Tuning a nanobody against dihydrodipicolinate reductase

The nanobody covers a patch of β-strands on dihydrodipicolinate reductase from Alphaproteobacteria. The patch is rich in aromatic side chains and bordered by loops carrying small, polar and acidic residues. All structures and outcomes here are model predictions, and none has been checked by experiment.

Target sequence: MHLRLTAAALLFALPAFAQDLATGEAITAAISGNTVQGSMVASGAYTEFYAEDGTIKGDGYTGTWKVEGDTMCFDYGEGANCWGVRINGDQVAWIKDGAEDGTGTLVKGNPNNF

Starting nanobody: EVQLVESGGGLVQPGGSLTLSCAASGFTFKILEMAWYRQAPGKKRELVAGVDDDGITRYMDSVKGRFTISRDNAKNSVYLQMNSLRAEDTAVYYCAALVVIGPFLLKLYWGQGTLVTVSS

Folding the sequences together gives this model.
């Protein structure tokens, strides 16, 4: 008969992962001059450097980024497309219409030299 | 700029066959899906067949078993083999492609259309 059934530590059930969307100021602080490496559900893996001047630099391509309100907007020459952003440490989630459309990891600077 | 160029339309007798072709160019990343739509006079444009970048296909019910969509990723091309053609298949056929413009932008592109007429 085993008697040690769980002196389970009481865990508060943290909301799994729900954090408020970042403000535009928080987006700028995290993104500007830094790289994100991750994956979008629809388009797959990506790595992009977001230069302070608003340039997106990728492997063999460029675009522009900006913060508009509390969203981050991307434009690759065919018009802007914008997401809300959740930031938790170095982890980023791209949110549109209540759905997580992708993720990424923040990396300081431009380590790929794009 | 992304361009889609269709070819292969024409006049054909009922029961005949045609192959439509569409070649895509001017994109940097990839094409997630290619499809054929058609529009007959006075009707809405409707999906005929589609194929994604994994080769998974879809067909509207009225063409299943008669039409075959295929995709050649090396040539960035999609084909529609149309067999056992019927008068109700008469329409302008449009190539469509869902293109990754960049990691954060997908865009749907259309060809100019190619006319298929099935008539005695």
């Amino acid at each position: 008969m085993h008697l040690r059934l769980t002196a389970a530590a009481l865990l508060f059930a943290l909301p799994a992962f729900a954090q408020d969307l970042a403000t535009g100021e928080a987006i700028t602080a995290a993104i500007s001059g830094n790289t994100v490496q991750g994956s979008m559900v629809a388009s797959g893996a990506y790595t992009e450097f977001y230069a302070e001047d608003g340039t997106i630099k990728g492997d063999g391509y460029t675009g522009t980024w900006k913060v508009e309100g509390d969203t981050m907007c991307f434009d690759y020459g065919e018009g802007a497309n914008c997401w809300g952003v959740r930031i938790n440490g170095d982890q980023v989630a791209w949110i549109k219409d209540g759905a997580e459309d992708g993720t990424g990891t923040l990396v300081k600077g431009n380590p790929n030299n794009f | 700029e992304v361009q889609l160029v269709e070819s292969g339309g024409g006049l054909v007798q009922p029961g005949g066959s045609l192959t439509l072709s569409c070649a895509a160019s001017g994109f940097t990343f990839k094409i997630l899906e290619m499809a054929w739509y058609r529009q007959a006079p006075g009707k809405k444009r409707e999906l005929v067949a589609g194929v994604d970048d994994d080769g998974i296909t879809r067909y509207m019910d009225s063409v299943k078993g008669r039409f075959t969509i295929s995709r050649d990723n090396a040539k960035n091309s999609v084909y529609l083999q149309m067999n056992s053609l019927r008068a109700e298949d008469t329409a302008v056929y449009y190539c469509a492609a869902l293109v990754v413009i960049g990691p954060f932008l997908l865009k749907l592109y259309w060809g100019q259309g190619t006319l298929v007429t099935v008539s005695s």

Numbering is sequential along each chain, without an antibody scheme. Each candidate modifies the template, meaning the best design so far, and is compared with it. Substituted residues belong to the binder, and the residues they touch belong to the target.

1. What follows from valine in place of Phe29, threonine of Val100, leucine of Ile101 and asparagine of Phe104? The first three originals touch target Tyr61, Ser43 and Glu78, respectively. Phe104, in the CDR3 loop, sits in a pocket formed by target Met40, Tyr46, Glu48, Phe74, Tyr76, Trp83 and Trp94. Result: Predicted affinity is far lower, and no reliable binding pose emerges. A polar amide probably suits this oily pocket poorly, though any of the substitutions could contribute.

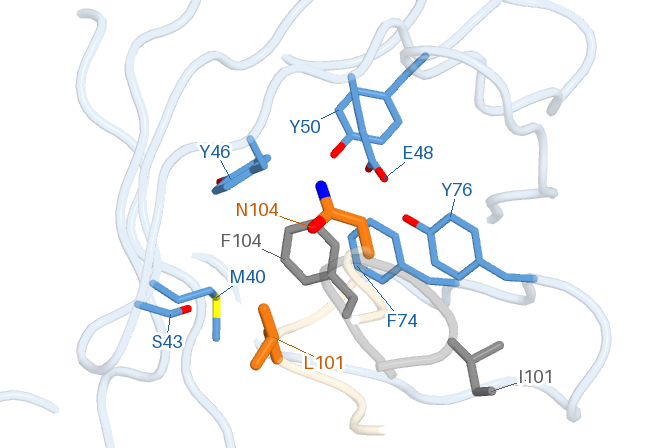
Asparagine at 104 and leucine at 101 near target Tyr46 and Tyr76, with old side chains gray, new ones orange and target residues blue. Dashes in these pictures mark polar contacts in a single prediction; the text goes by what most predictions agree on, which may be fewer bonds.

2. What about isoleucine in place of Phe104 alone, keeping the pocket's occupant hydrophobic? Result: The candidate scores far below the template and cannot be placed with confidence. In this sequence, a smaller branched chain apparently cannot stand in for the ring.

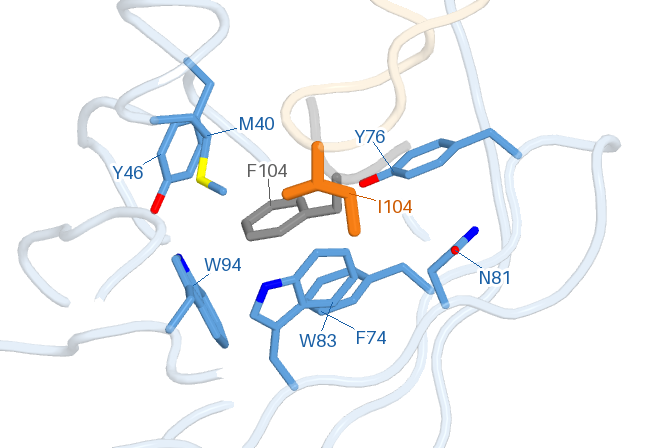
Isoleucine in place of Phe104, with target Met40, Phe74 and Trp83.

3. How does the binder fare with tyrosine in place of Ile101, methionine of Pro103, leucine of Phe104 and glutamate of Tyr109? Beside the pocket residue, Pro103 rests against target Tyr46, Glu48, Tyr61 and Tyr76, its backbone hydrogen-bonded to Ser43. Ile101 contacts Glu78, which Tyr109 only grazes. Result: Predicted affinity is much lower, with the pose uncertain. Losing proline's rigidity may loosen the loop tip.

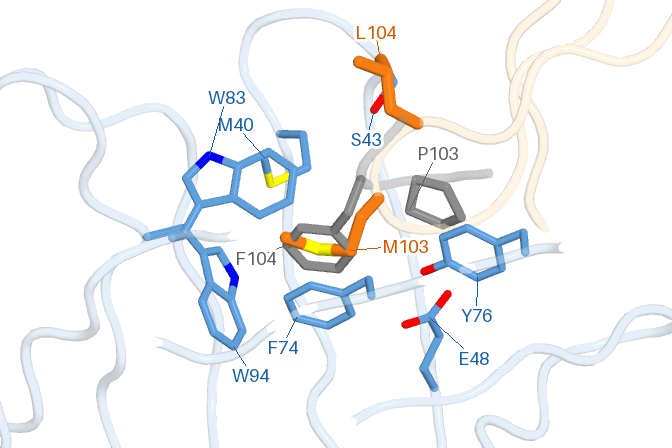
Methionine at 103 and leucine at 104, with target Ser43, Glu48 and Tyr76.

4. What if phenylalanine goes in place of Gly102, tryptophan in place of both Pro103 and Phe104, and lysine in place of Tyr109? Gly102 brushes target Tyr76, the next two cover the aromatic patch, and Tyr109 skims Glu78. Result: This scores far below the template, without a dependable pose. So many large rings may overcrowd the site.

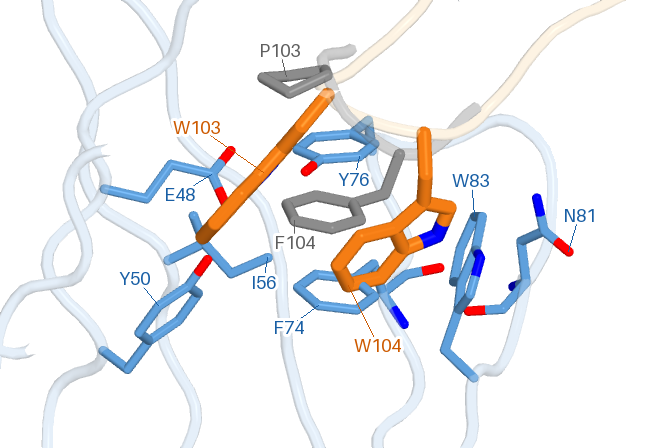
Tryptophans at 103 and 104, overlaid on the template's pose, with target Phe74, Tyr76 and Trp83.

5. What comes of tryptophan in place of Phe29, aspartate of Pro103, arginine of Lys107 and phenylalanine of Tyr109? Phe29 and Pro103 share target Tyr61, while Lys107 forms a salt bridge with Glu78, lightly touched by Tyr109. Result: Predicted affinity is far lower and the placement unresolved. Burying a charge at 103 near target Glu48 is one plausible cause.

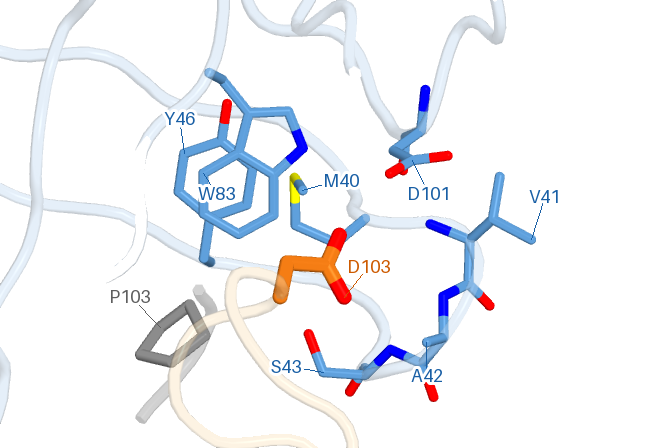
Aspartate in place of Pro103, overlaid on the template's pose, with target Ser43 and Tyr46.

6. What does tryptophan in place of Gly102 do alone, where glycine just reaches target Tyr76? Result: The candidate scores far below the template, and its pose is unreliable. The turn may need glycine's small size or backbone freedom.

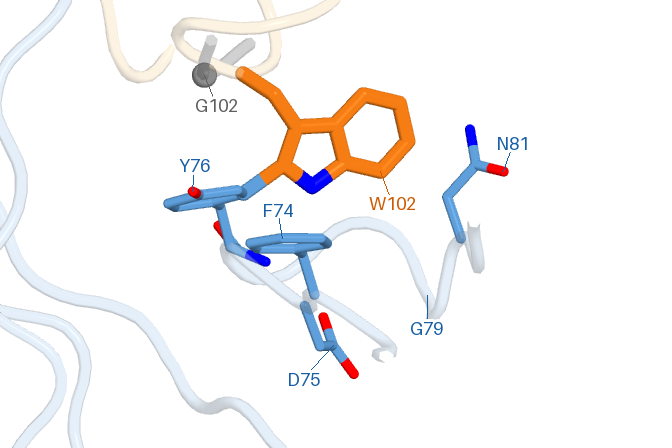
Tryptophan in place of Gly102, with target Phe74, Tyr76 and Asn81.

7. How about aspartate in place of Leu105, which lies against target Tyr76, Glu78 and Asn81? Result: Predicted affinity is higher, and this becomes the template. Asp105 touches and hydrogen-bonds to Asn81, while binder Phe104 gains a backbone hydrogen bond to Trp83 and loses contact with Glu48. A polar partner for Asn81 seems to suit the pocket's rim.

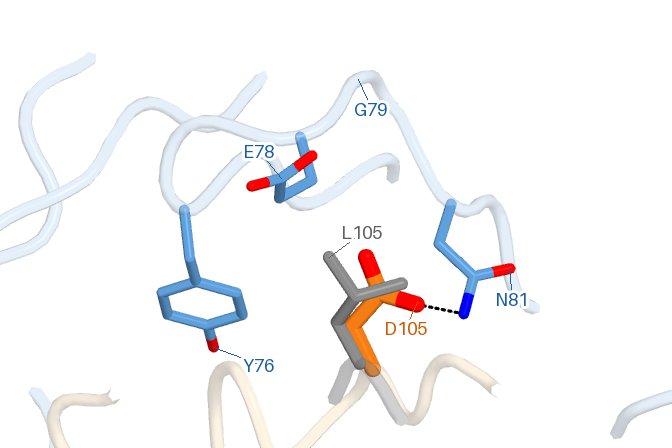
Aspartate in place of Leu105, with target Tyr76, Glu78 and Asn81.

8. What happens with arginine in place of Lys30, a CDR1 residue grazing target Ser43? Result: The candidate scores level with the template, which is kept. Arg30 hydrogen-bonds to the Ser43 backbone, a gain perhaps offset by giving up bonds to water.

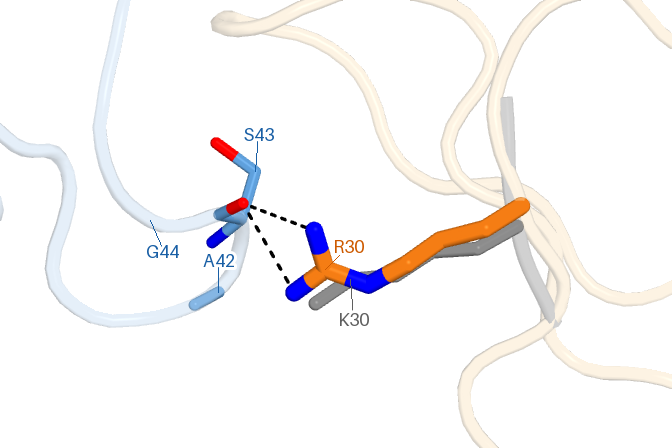
Arginine in place of Lys30, with target Ala42, Ser43 and Gly44.

9. What about glutamate in place of Asp52 and methionine in place of Tyr109? Asp52, in CDR2, has no lasting target contact, whereas Tyr109 now hydrogen-bonds to Glu78. Result: Predicted affinity is essentially unchanged, so the template stays. Neither new residue holds on to the target, and binder Ile101 gains contact with Tyr76. The tyrosine's bond appears dispensable here.

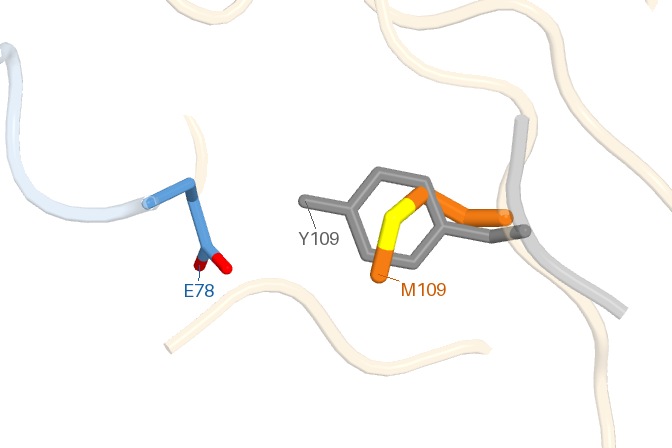
Methionine in place of Tyr109, with target Glu78.

10. What is the effect of lysine in place of Arg58, another CDR2 residue without a steady partner? Result: It scores about the same and is not retained. Lys58 is likewise unengaged, which probably explains the tie, although binder Lys107 adds packing against Glu78.

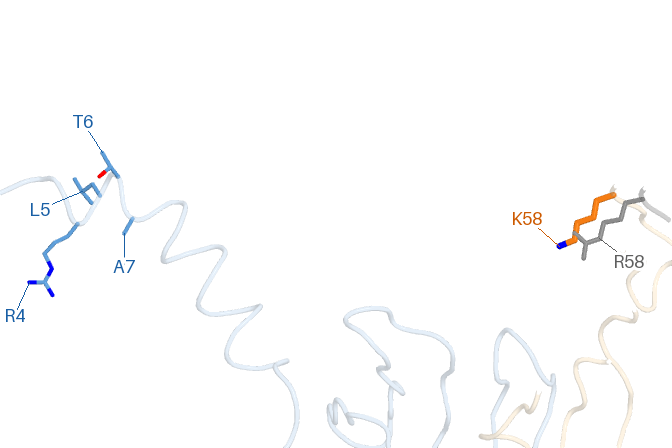
Lysine in place of Arg58, with target Arg4, Leu5 and Thr6.

11. How does aspartate in place of Glu33 fare together with valine in place of Leu106? Glu33 lacks a persistent contact, and Leu106 leans on target Ala42. Result: The candidate scores above the template and replaces it. Asp33 remains unengaged, and Val106 only brushes Ala42 and Ser43. Binder Phe104 regains Glu48, while Lys107 loses its salt bridge. These contacts do not readily explain the gain.

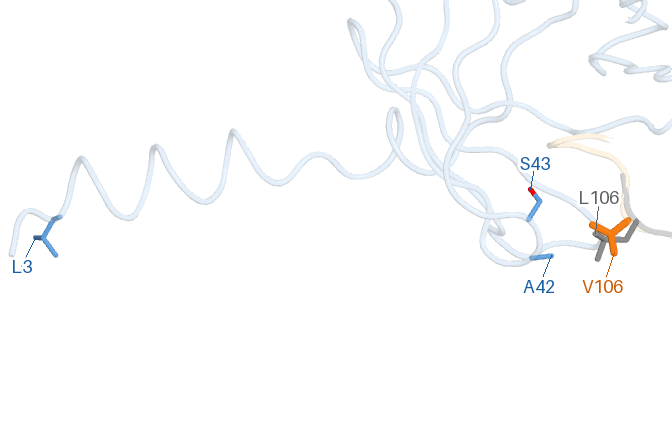
Valine in place of Leu106, with target Ala42 and Ser43.

12. What follows from serine in place of Val100, tyrosine of Pro103, valine of Phe104 and threonine of Asp105? These residues stretch from target Ser43 across the pocket to Asn81. Result: Predicted affinity is much lower, with no trustworthy pose. Valine may underfill the pocket while tyrosine disturbs the turn.

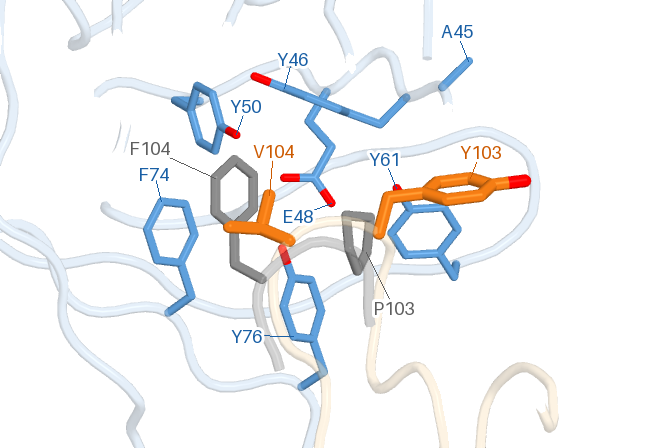
Valine at 104 and tyrosine at 103, with target Tyr46, Tyr61 and Phe74.

13. What if valine in place of the pocket's Phe104 comes with phenylalanine in place of Leu32, which skims target Ala42? Result: The pair scores far below the template, leaving the binding geometry uncertain. Lost pocket packing is a likely reason, though valine is never tried alone.

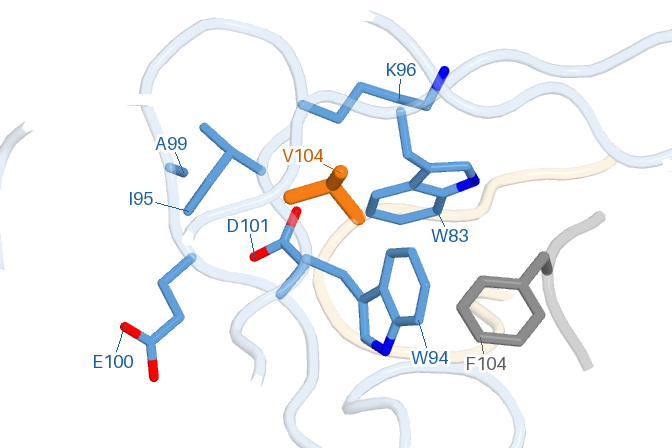
Valine in place of Phe104, overlaid on the template's pose, with target Trp83 and Trp94.

14. What about serine in place of Phe104 and histidine in place of each of Pro103, Val106 and Lys107? Pro103 and Phe104 cover the aromatic patch, Val106 grazes target Ala42 and Ser43, and Lys107 contacts Glu78. Result: Predicted affinity is far lower. The binder shifts, and His103 enters the pocket, hydrogen-bonding to Glu48, Tyr76 and Trp94. Ser104 touches Tyr76, His107 bonds to that residue's backbone, and His106 brushes Glu78. The new bonds apparently cannot repay the lost hydrophobic fit.

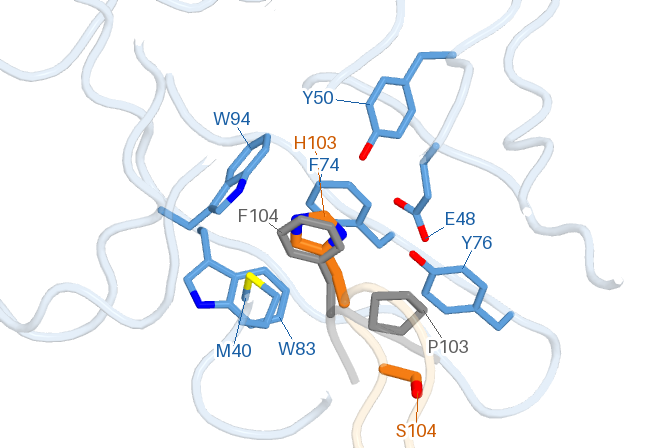
Histidine at 103 and serine at 104, with target Glu48, Tyr76 and Trp94.

15. What comes of glycine in place of Phe29, proline of Leu32, leucine of Asp105 and glutamate of Leu108? Phe29 contacts target Tyr61, Leu32 skims Ala42, Asp105 meets Tyr76 and Asn81, and Leu108 has no regular partner. Result: The candidate scores far below the template. Of the new residues, only Leu105 keeps a contact, with Tyr76. Binder Lys107 recovers its salt bridge, but Phe104 loses its bond to Trp83. Stripping CDR1 contacts and reversing candidate 7 probably both cost something.

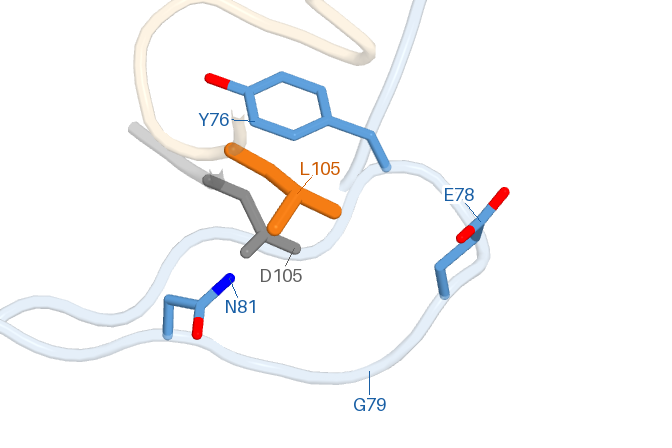
Leucine in place of Asp105, with target Tyr76, Glu78 and Asn81.

16. How does the binder fare with arginine in place of both Lys30 and Lys107, leucine of Ile101 and isoleucine of Phe104? Lys30 grazes target Ser43, Lys107 contacts Glu78, Ile101 meets Tyr76 and Glu78, and Phe104 fills the pocket. Result: Predicted affinity is higher, making this the template. Ile104 keeps the hydrophobic contacts, though not Glu48 or the backbone bonds to Asn81 and Trp83. Arg30 hydrogen-bonds to the backbone of Ser43, and Arg107 to that of Glu78 and Gly79. Leu101 and the binder's framework Val2 also engage Glu78. Since isoleucine alone fares badly in candidate 2, these rim contacts or the substitutions retained earlier may supply the support it needs.

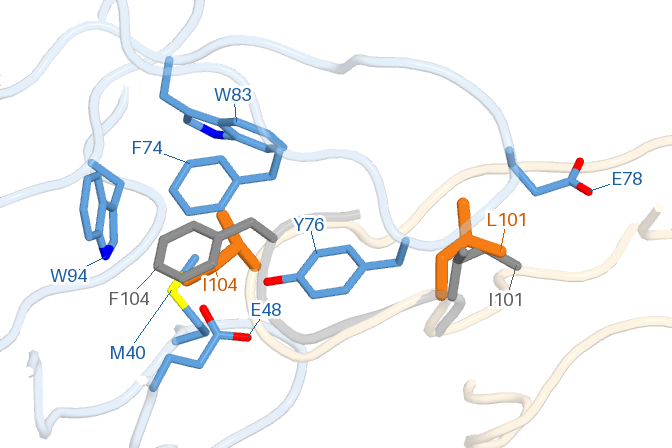
Isoleucine at 104 and leucine at 101, with target Phe74, Glu78 and Trp83.

17. What happens with tryptophan in place of Leu101 and methionine in place of Asp105? Leu101 rests on target Glu78, while Asp105 touches Tyr76 and Trp83 and hydrogen-bonds to Asn81. Result: This scores far below the template, and no convincing pose is found. Added bulk and removal of Asn81's polar partner may both contribute.

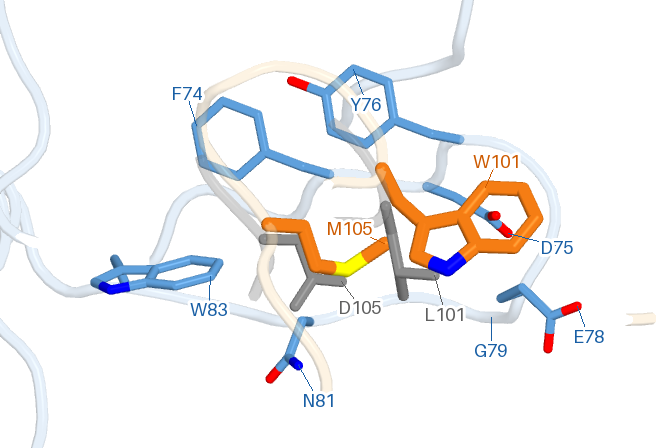
Methionine at 105 and tryptophan at 101, with target Tyr76, Glu78 and Asn81.

Candidate 16 is the best design overall, with predicted affinity far higher than at the start. It carries Arg30, Asp33, Leu101, Ile104, Asp105, Val106 and Arg107.

Final nanobody: EVQLVESGGGLVQPGGSLTLSCAASGFTFRILDMAWYRQAPGKKRELVAGVDDDGITRYMDSVKGRFTISRDNAKNSVYLQMNSLRAEDTAVYYCAALVVLGPIDVRLYWGQGTLVTVSS

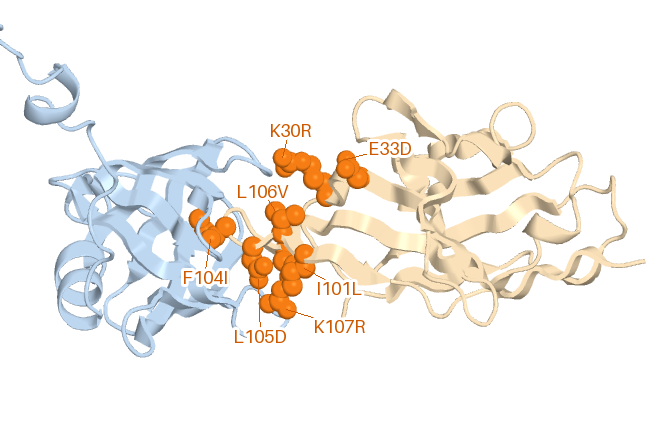
The final complex, with the target pale blue, the binder pale orange and side chains that differ from the start as orange spheres.

For this target, the predictions favor a compact CDR3 tip: Gly102, Pro103 against the target's tyrosines, and a hydrophobic residue at 104 among target Met40, Phe74, Trp83 and Trp94. Phenylalanine serves there in several templates, whereas isoleucine succeeds only alongside other substitutions. At the rim, they favor aspartate at 105 facing target Asn81, the only gain traced to a single substitution. The best design also keeps Phe29 on target Tyr61, an aliphatic residue at 101, and arginines at 30 and 107 reaching the target's backbone, though their separate benefits are unproven. The predictions disfavor a bulky ring at 102, as well as combinations that remove Pro103 or put a polar, very small or oversized residue at 104.